# A nanobody against a Moraxellaceae M48 family metallopeptidase

Target, the M48 family metallopeptidase or possibly one domain of it: MPSLLSQWQPKVGKKAAAIRLRQMSSRWGSCNTLSEKITLNTHLASYPLGCLAYVLVHELCHLYHANHSANFWKSVENAMPDYKYWHDLLK

Starting nanobody, numbered sequentially along the chain: QVQLQESGGGLVQAGGSLRLSCAASGNIDDLLFMGWYRQAPGKEREFVAAINYGGSTDYADSVKGRFTISRDNAKNTVYLQMNSLKPEDTAVYYCASFVTDYWGQGTQVTVSS

The predicted pose of the binder on its target:
């Protein structure tokens, strides 16, 4: 059943093995590329919902590209063309 | 464990209004991102509205301007105010904690023409 977040996995073309929420001090999310588990920061609950979606897309794209290369960002933009708006809110 | 209990469904004529409630309990981190979904007979469950702990909202295009999601964080309760109801809004409405996939049992809304 598609949730608000599950719409994004098909757009990226990757599916997380699990998604969880955790308070994180130095990042908005993480992706363990071996286990394919994604953690999203609970502090995202203070930001527009597009920010949550963007961080999910960002972490899913690490399943294609481990580093923030040009190809990584092309993958993000392909899934979420307006990602820069949400990215800038999280600075 | 998260528990979600919907209430407020019923039968209403087109153009009418209903207010749904979702009483939530459990780990607060799992209650930060809440939403409403609906499923009509023979159709897939679809997104209706979402709200986070800070009050940011999002809506499906089909309900914008007619439905309003809100929450009372002190009571851990989420609401869906449904105005200008149409027969196509007829469905079972589910409350959800959508990041960690907890779902209520659903409440029936029937809009007669």
């Amino acid at each position: 059943m598609p949730s608000l977040l599950s719409q994004w996995q098909p757009k990226v073309g990757k599916k997380a093995a699990a998604i969880r929420l955790r308070q994180m001090s130095s990042r908005w999310g993480s992706c363990n590329t071996l286990s394919e588990k994604i953690t999203l920061n609970t502090h995202l609950a203070s930001y527009p919902l597009g920010c949550l979606a963007y961080v999910l897309v960002h972490e899913l794209c690490h399943l294609y590209h481990a580093n923030h290369s040009a190809n990584f960002w092309k993958s993000v933009e392909n899934a979420m063309p307006d990602y820069k708006y949400w990215h800038d809110l999280l600075k | 464990q998260v528990q979600l209990q919907e209430s407020g469904g019923g039968l209403v004529q087109a153009g009418g209004s209903l207010r749904l409630s979702c009483a939530a309990s459990g780990n607060i981190d799992d209650l930060l991102f809440m939403g409403w979904y609906r499923q009509a007979p023979g159709k897939e469950r679809e997104f209706v509205a979402a709200i986070n702990y800070g009050g940011s909202t999002d809506y499906a295009d089909s309900v914008k301007g007619r439905f309003t999601i809100s929450r009372d964080n002190a009571k851990n309760t989420v609401y869906l105010q449904m105005n200008s109801l149409k027969p196509e809004d007829t469905a079972v409405y589910y409350c959800a904690s959508f990041v960690t996939d907890y779902w209520g049992q659903g409440t029936q809304v029937t809009v007669s023409s």

All structures and outcomes here are computed predictions, unchecked by experiment.

## CDR2 and the neighbouring loops

With p.Asn52Leu and p.Tyr53Met in place, predicted binding falls relative to the starting design, which remains the template. In CDR2, Asn52 hydrogen-bonds to the backbone of target Ala45 and Tyr47. Leucine rests against target Ala45 and Leu49 but cannot make those bonds, while binder residue 53 only grazes Ala45 in either form. The lost bonds are a plausible cause, though the two substitutions are not separated.

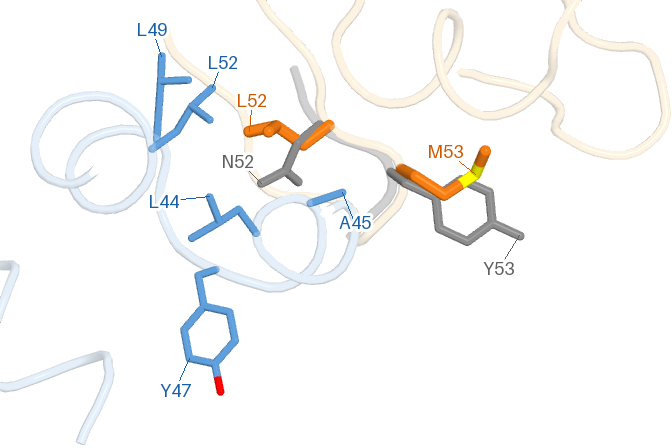
Substitutions p.Asn52Leu and p.Tyr53Met near target Ala45, Tyr47 and Leu49, with old side chains gray, new ones orange and target residues blue. Here and below, any dashes link polar atoms that lie close in one sampled model; a bond that most other predictions lack is treated as absent in the text.

Combining p.Leu32Gly with p.Phe98Lys brings a large predicted loss, and no reliable complex emerges. In the template, CDR1 Leu32 covers target Thr42 and Ala45, and CDR3 Phe98 lies against target Leu4, Leu5 and Leu52. Glycine removes a side chain and lysine brings charge to a hydrophobic patch; either could be responsible.

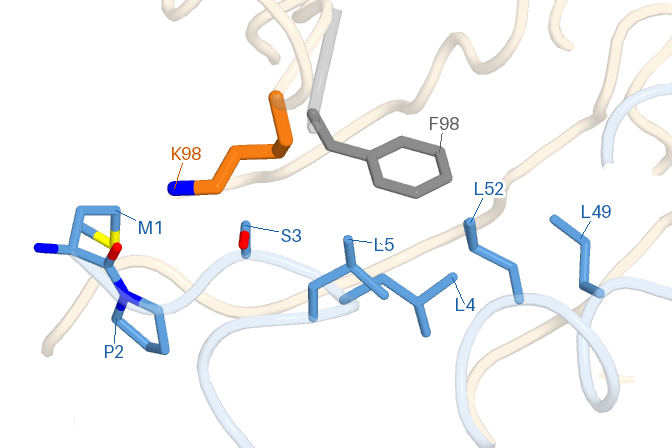
Substitution p.Phe98Lys, overlaid on the template's pose, near target Leu4, Leu5 and Leu52.

The effect of p.Asn52Ser with p.Phe98Ile is that predicted binding gets stronger, and this variant becomes the template. Binder Ser52 keeps the hydrogen bond to target Ala45 but not the one to Tyr47. Binder Ile98 gives up target Leu5 and Leu52, stays against Leu4 and gains a backbone-to-backbone hydrogen bond with it. Several other contacts disappear, so the gain is not obvious from the interface, and neither substitution can be credited alone.

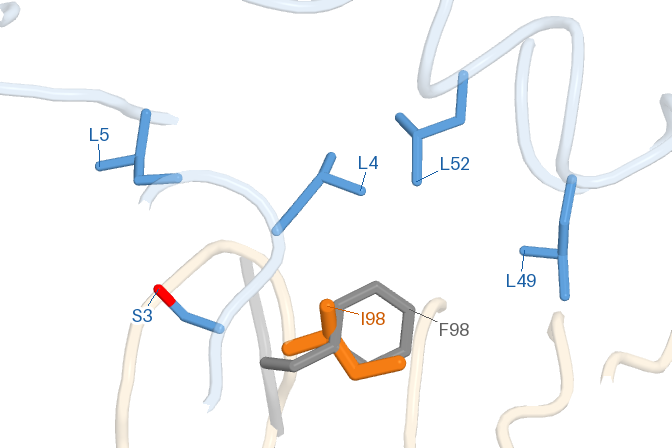
Substitution p.Phe98Ile near target Leu4, Leu5 and Leu52.

## Around the rim of the site

With p.Ile51Leu, the nanobody is predicted to grip about as well as before, so the template stands. Both isomers of this CDR2 residue merely brush target Leu49, which probably leaves little to gain or lose.

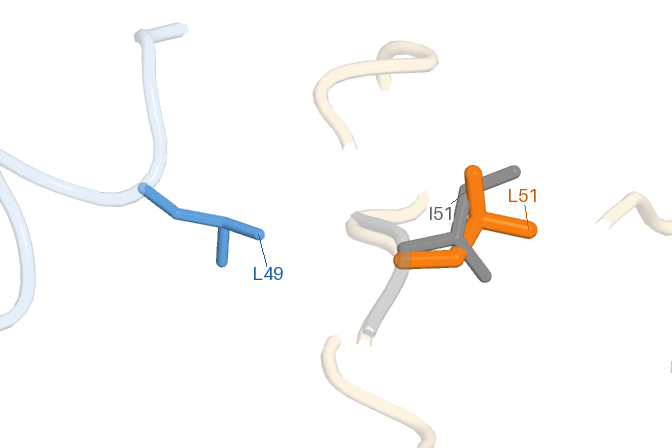
Substitution p.Ile51Leu beside target Leu49.

Judged against the template, the computed effect of p.Asp101Ser is neutral, and it is not adopted. In CDR3, Asp101 touches target Met1, whereas serine touches Pro2. The negative charge appears dispensable here.

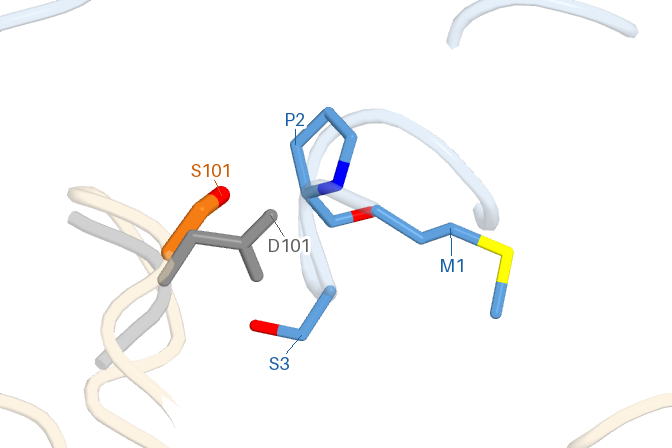
Substitution p.Asp101Ser near target Met1, Pro2 and Ser3.

At the same position, p.Asp101Tyr is a step backward in predicted binding. The ring leaves target Met1 and hardly reaches Ile19, and new contacts from binder Ile98 and Val99 to target Leu5 do not compensate. Since serine is tolerated, bulk is a likelier problem than loss of charge.

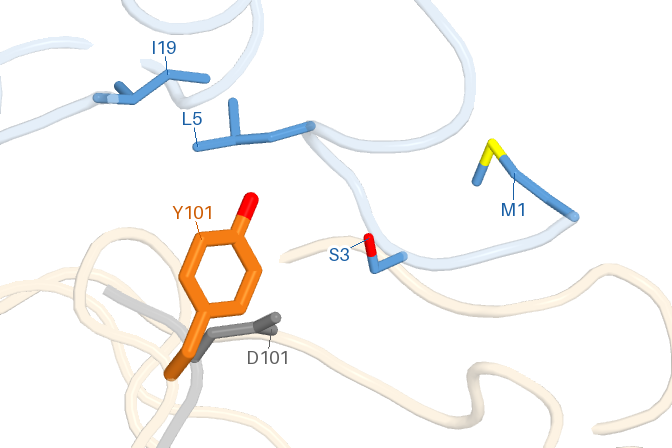
Substitution p.Asp101Tyr near target Met1, Leu5 and Ile19.

With p.Leu32Ile, modelled binding falls. Leucine spans target Thr42 and Ala45, but isoleucine reaches only Thr42. Binder Asp29 also loses target Thr42, and binder Ser56 loses target Pro48. The two side chains are equally large and similarly hydrophobic, so branching close to the backbone seems a poorer fit to this helical surface.

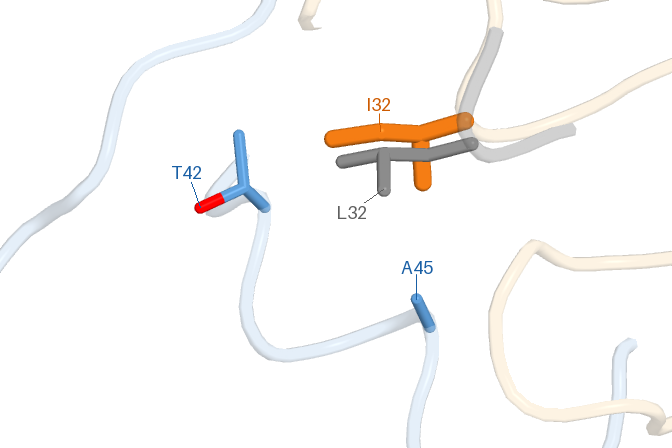
Substitution p.Leu32Ile against target Thr42 and Ala45.

For p.Ser52Arg, the predicted consequence is a severe loss, with no dependable docking. The template's serine sits close against target Ala45 and bonds to its backbone. A long, charged arginine probably cannot be accommodated there, which fits the preference for a compact polar residue suggested by the earlier variants.

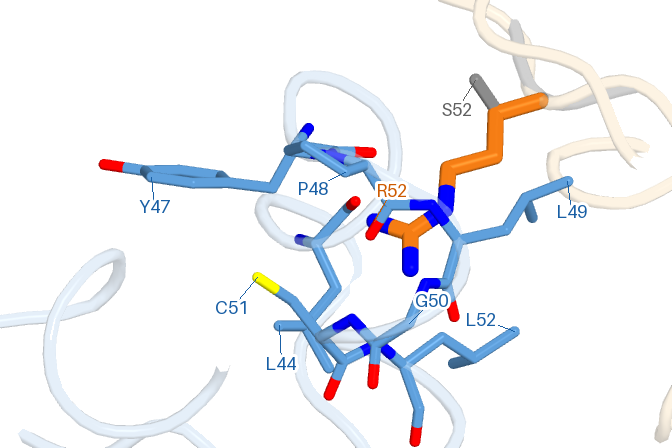
Substitution p.Ser52Arg, overlaid on the template's pose, near target Leu44, Tyr47, Pro48 and Leu49.

## CDR3 and the target's N-terminal helix

With p.Ile98Tyr, binding is predicted to strengthen, and the tyrosine joins Ser52 in the new template. It keeps isoleucine's packing and backbone hydrogen bond with target Leu4, adds contacts with target Ser3 and Leu52, and hydrogen-bonds to target Gln7. It seems to suit a site of mixed character, offering a ring to the leucines and a hydroxyl to the polar edge.

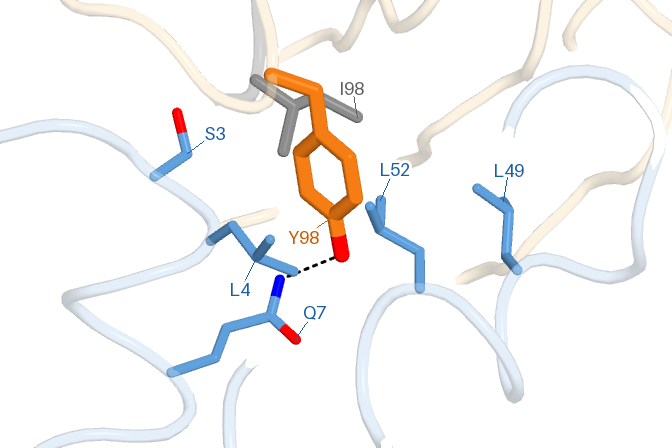
Substitution p.Ile98Tyr among target Ser3, Leu4, Gln7 and Leu52.

With p.Asp29Phe and p.Tyr98Ile, the modelled grip is much worse. In CDR1, Phe29 retains aspartate's contact with target Thr42 and extends to Leu21 and Gln23, but binder Ile98 surrenders target Ser3, Leu52 and the Gln7 bond. Undoing the tyrosine should account for part of the drop. Its size suggests that Phe29 costs something too, despite touching more of the target.

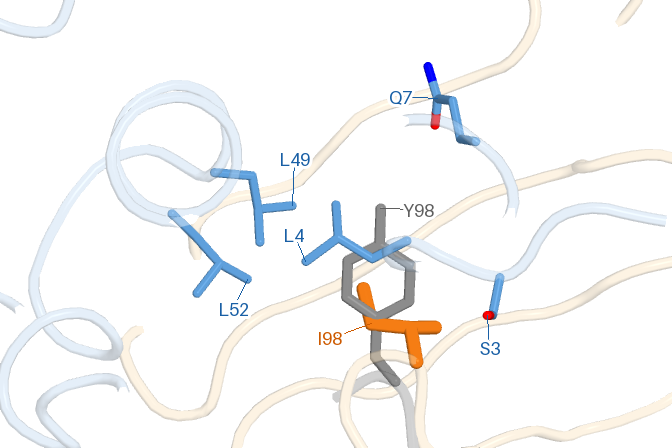
Substitution p.Tyr98Ile near target Ser3, Leu4, Gln7 and Leu52.

Against the template, p.Tyr98Leu with p.Val99Leu gives a reduction in computed binding. Binder Leu98 hydrogen-bonds through its backbone to target Ser3 and Leu4, but lacks the ring's packing and the Gln7 bond. Binder Val99 touches target Ile19, Leu21 and Leu52; leucine exchanges Ile19 for Leu4 and Leu40. That wider hydrophobic reach apparently does not make up for the missing tyrosine.

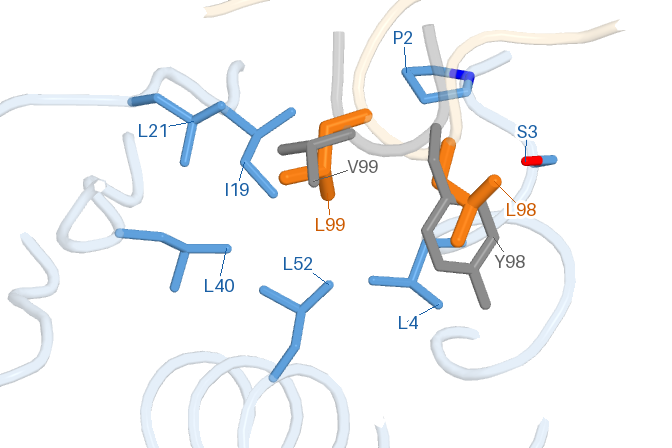
Substitutions p.Val99Leu and p.Tyr98Leu near target Ser3, Leu4, Leu21, Leu40 and Leu52.

## The three loops and the surface around target Leu49

The pair p.Tyr53Lys and p.Ser56Lys is a long step backward in predicted binding, leaving no convincing pose. Binder Tyr53 scarcely meets target Ala45, but binder Ser56 nestles against target Pro48 and hydrogen-bonds to the backbone of Leu49. Lysine may be too long to reproduce that arrangement, although the added charge at either position could also matter.

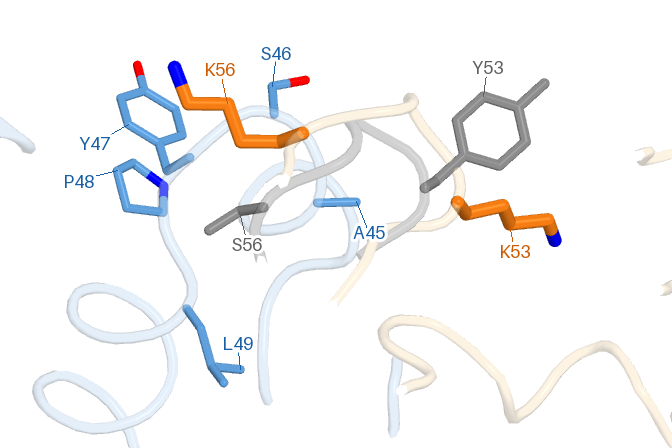
Substitutions p.Ser56Lys and p.Tyr53Lys beside target Ala45, Pro48 and Leu49.

With p.Phe33Val and p.Tyr53Lys, predicted binding drops steeply, again without a credible complex. CDR1 Phe33 fills a hydrophobic surface formed by target Leu21, Leu44, Ala45, Leu49 and Leu52, which valine is probably too small to cover. However, binder Lys53 is shared with the previous variant and could contribute to both losses.

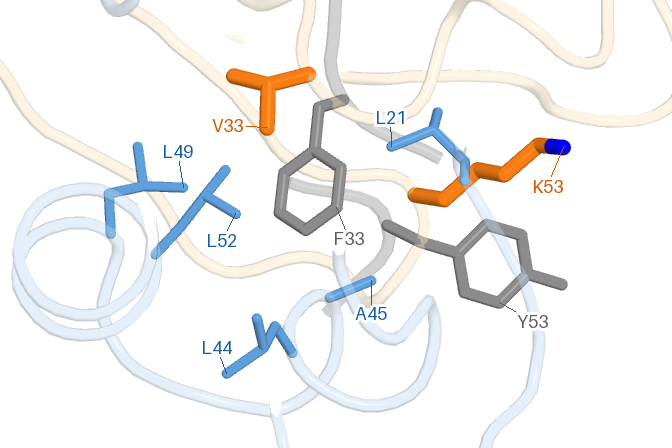
Substitutions p.Phe33Val and p.Tyr53Lys near target Leu21, Leu44, Ala45, Leu49 and Leu52.

Together, p.Leu32Ser and p.Tyr98Trp produce a large loss in the model. Binder Ser32 makes only glancing contact with target Thr42 and Ala45, which leucine covers. Binder Trp98 keeps target Leu4 and Leu52 and adds Leu49, but loses Ser3 and the Gln7 bond. Both sites give something up, so tryptophan cannot be judged on its own.

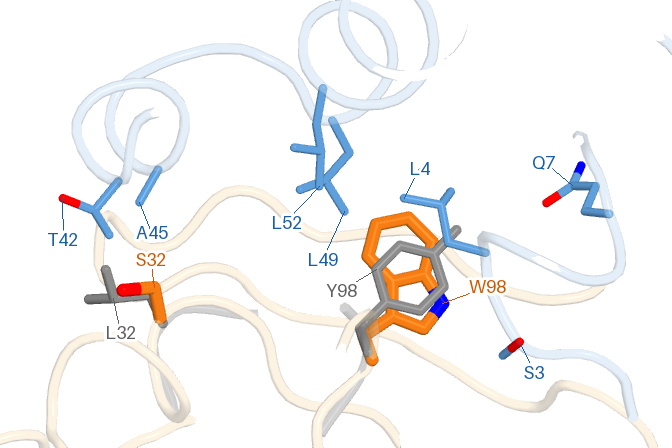
Substitutions p.Tyr98Trp and p.Leu32Ser near target Leu4, Gln7, Thr42, Ala45 and Leu52.

The effect of p.Tyr98Leu alone is that predicted binding gets much weaker. Leucine just skims target Pro2, and all of tyrosine's interactions with target Ser3, Leu4, Gln7 and Leu52 vanish. This isolates the importance of binder position 98. The milder loss when p.Val99Leu accompanies it suggests that binder Leu99 partly compensates, though it is untested beside the tyrosine.

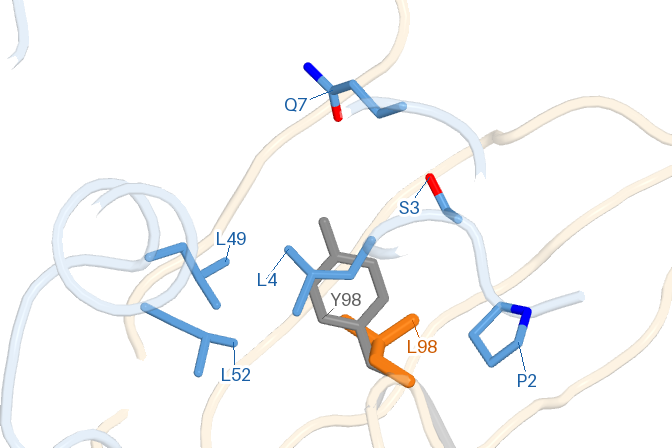
Substitution p.Tyr98Leu near target Pro2, Ser3, Leu4, Gln7 and Leu52.

With p.Ile51Thr, the predicted grip is about the same, and the template is unchanged. Threonine, like isoleucine and leucine, makes only marginal contact with target Leu49, so this binder position seems to tolerate modest changes in size and polarity.

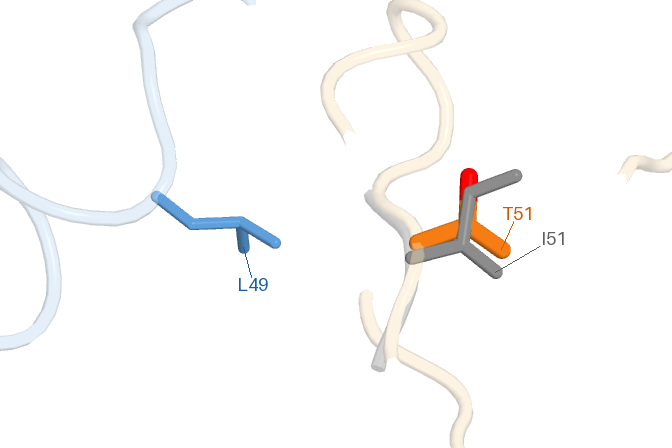
Substitution p.Ile51Thr beside target Leu49.

## The complex as a whole

The best design carries p.Asn52Ser and p.Phe98Tyr relative to the start. It is predicted to bind far better than the starting nanobody, with a confidently modelled interface.

Its sequence is: QVQLQESGGGLVQAGGSLRLSCAASGNIDDLLFMGWYRQAPGKEREFVAAISYGGSTDYADSVKGRFTISRDNAKNTVYLQMNSLKPEDTAVYYCASYVTDYWGQGTQVTVSS

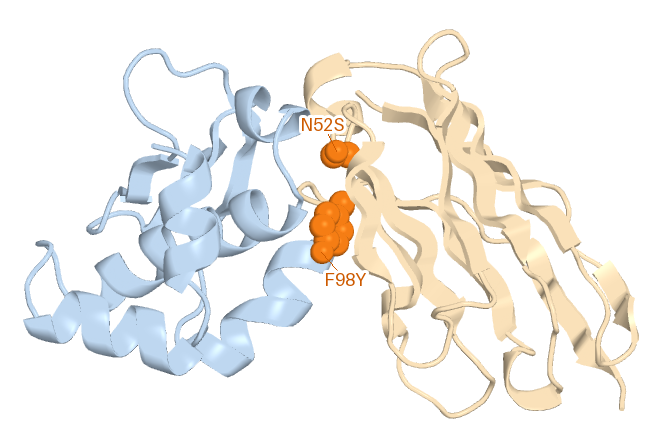
The final complex, with the target pale blue, the nanobody pale orange and the side chains changed by p.Asn52Ser and p.Phe98Tyr as orange spheres.

The predictions favor a binder that covers the target's leucine-rich surface and makes hydrogen bonds along its edges. At binder position 98 they favor tyrosine, which packs against target Leu4 and Leu52 while reaching Gln7; isoleucine and leucine both do less well. Binder Phe33 and Val99 supply further hydrophobic cover around target Leu21 and Leu52, although neither is varied alone. Position 32 prefers leucine to isoleucine for spanning target Thr42 and Ala45.

In CDR2, the favored design uses small residues to approach the target's backbone, with Ser52 and Gly54 bonding to target Ala45 and Ser56 to target Leu49. Binder position 51 is permissive, and 101 accepts aspartate or serine.

The predictions argue against arginine at binder position 52 and tyrosine at 101. Less certainly, because the evidence comes from paired substitutions, they discourage shrinking residue 32 or 33, phenylalanine at 29, and lysine at 53, 56 or 98.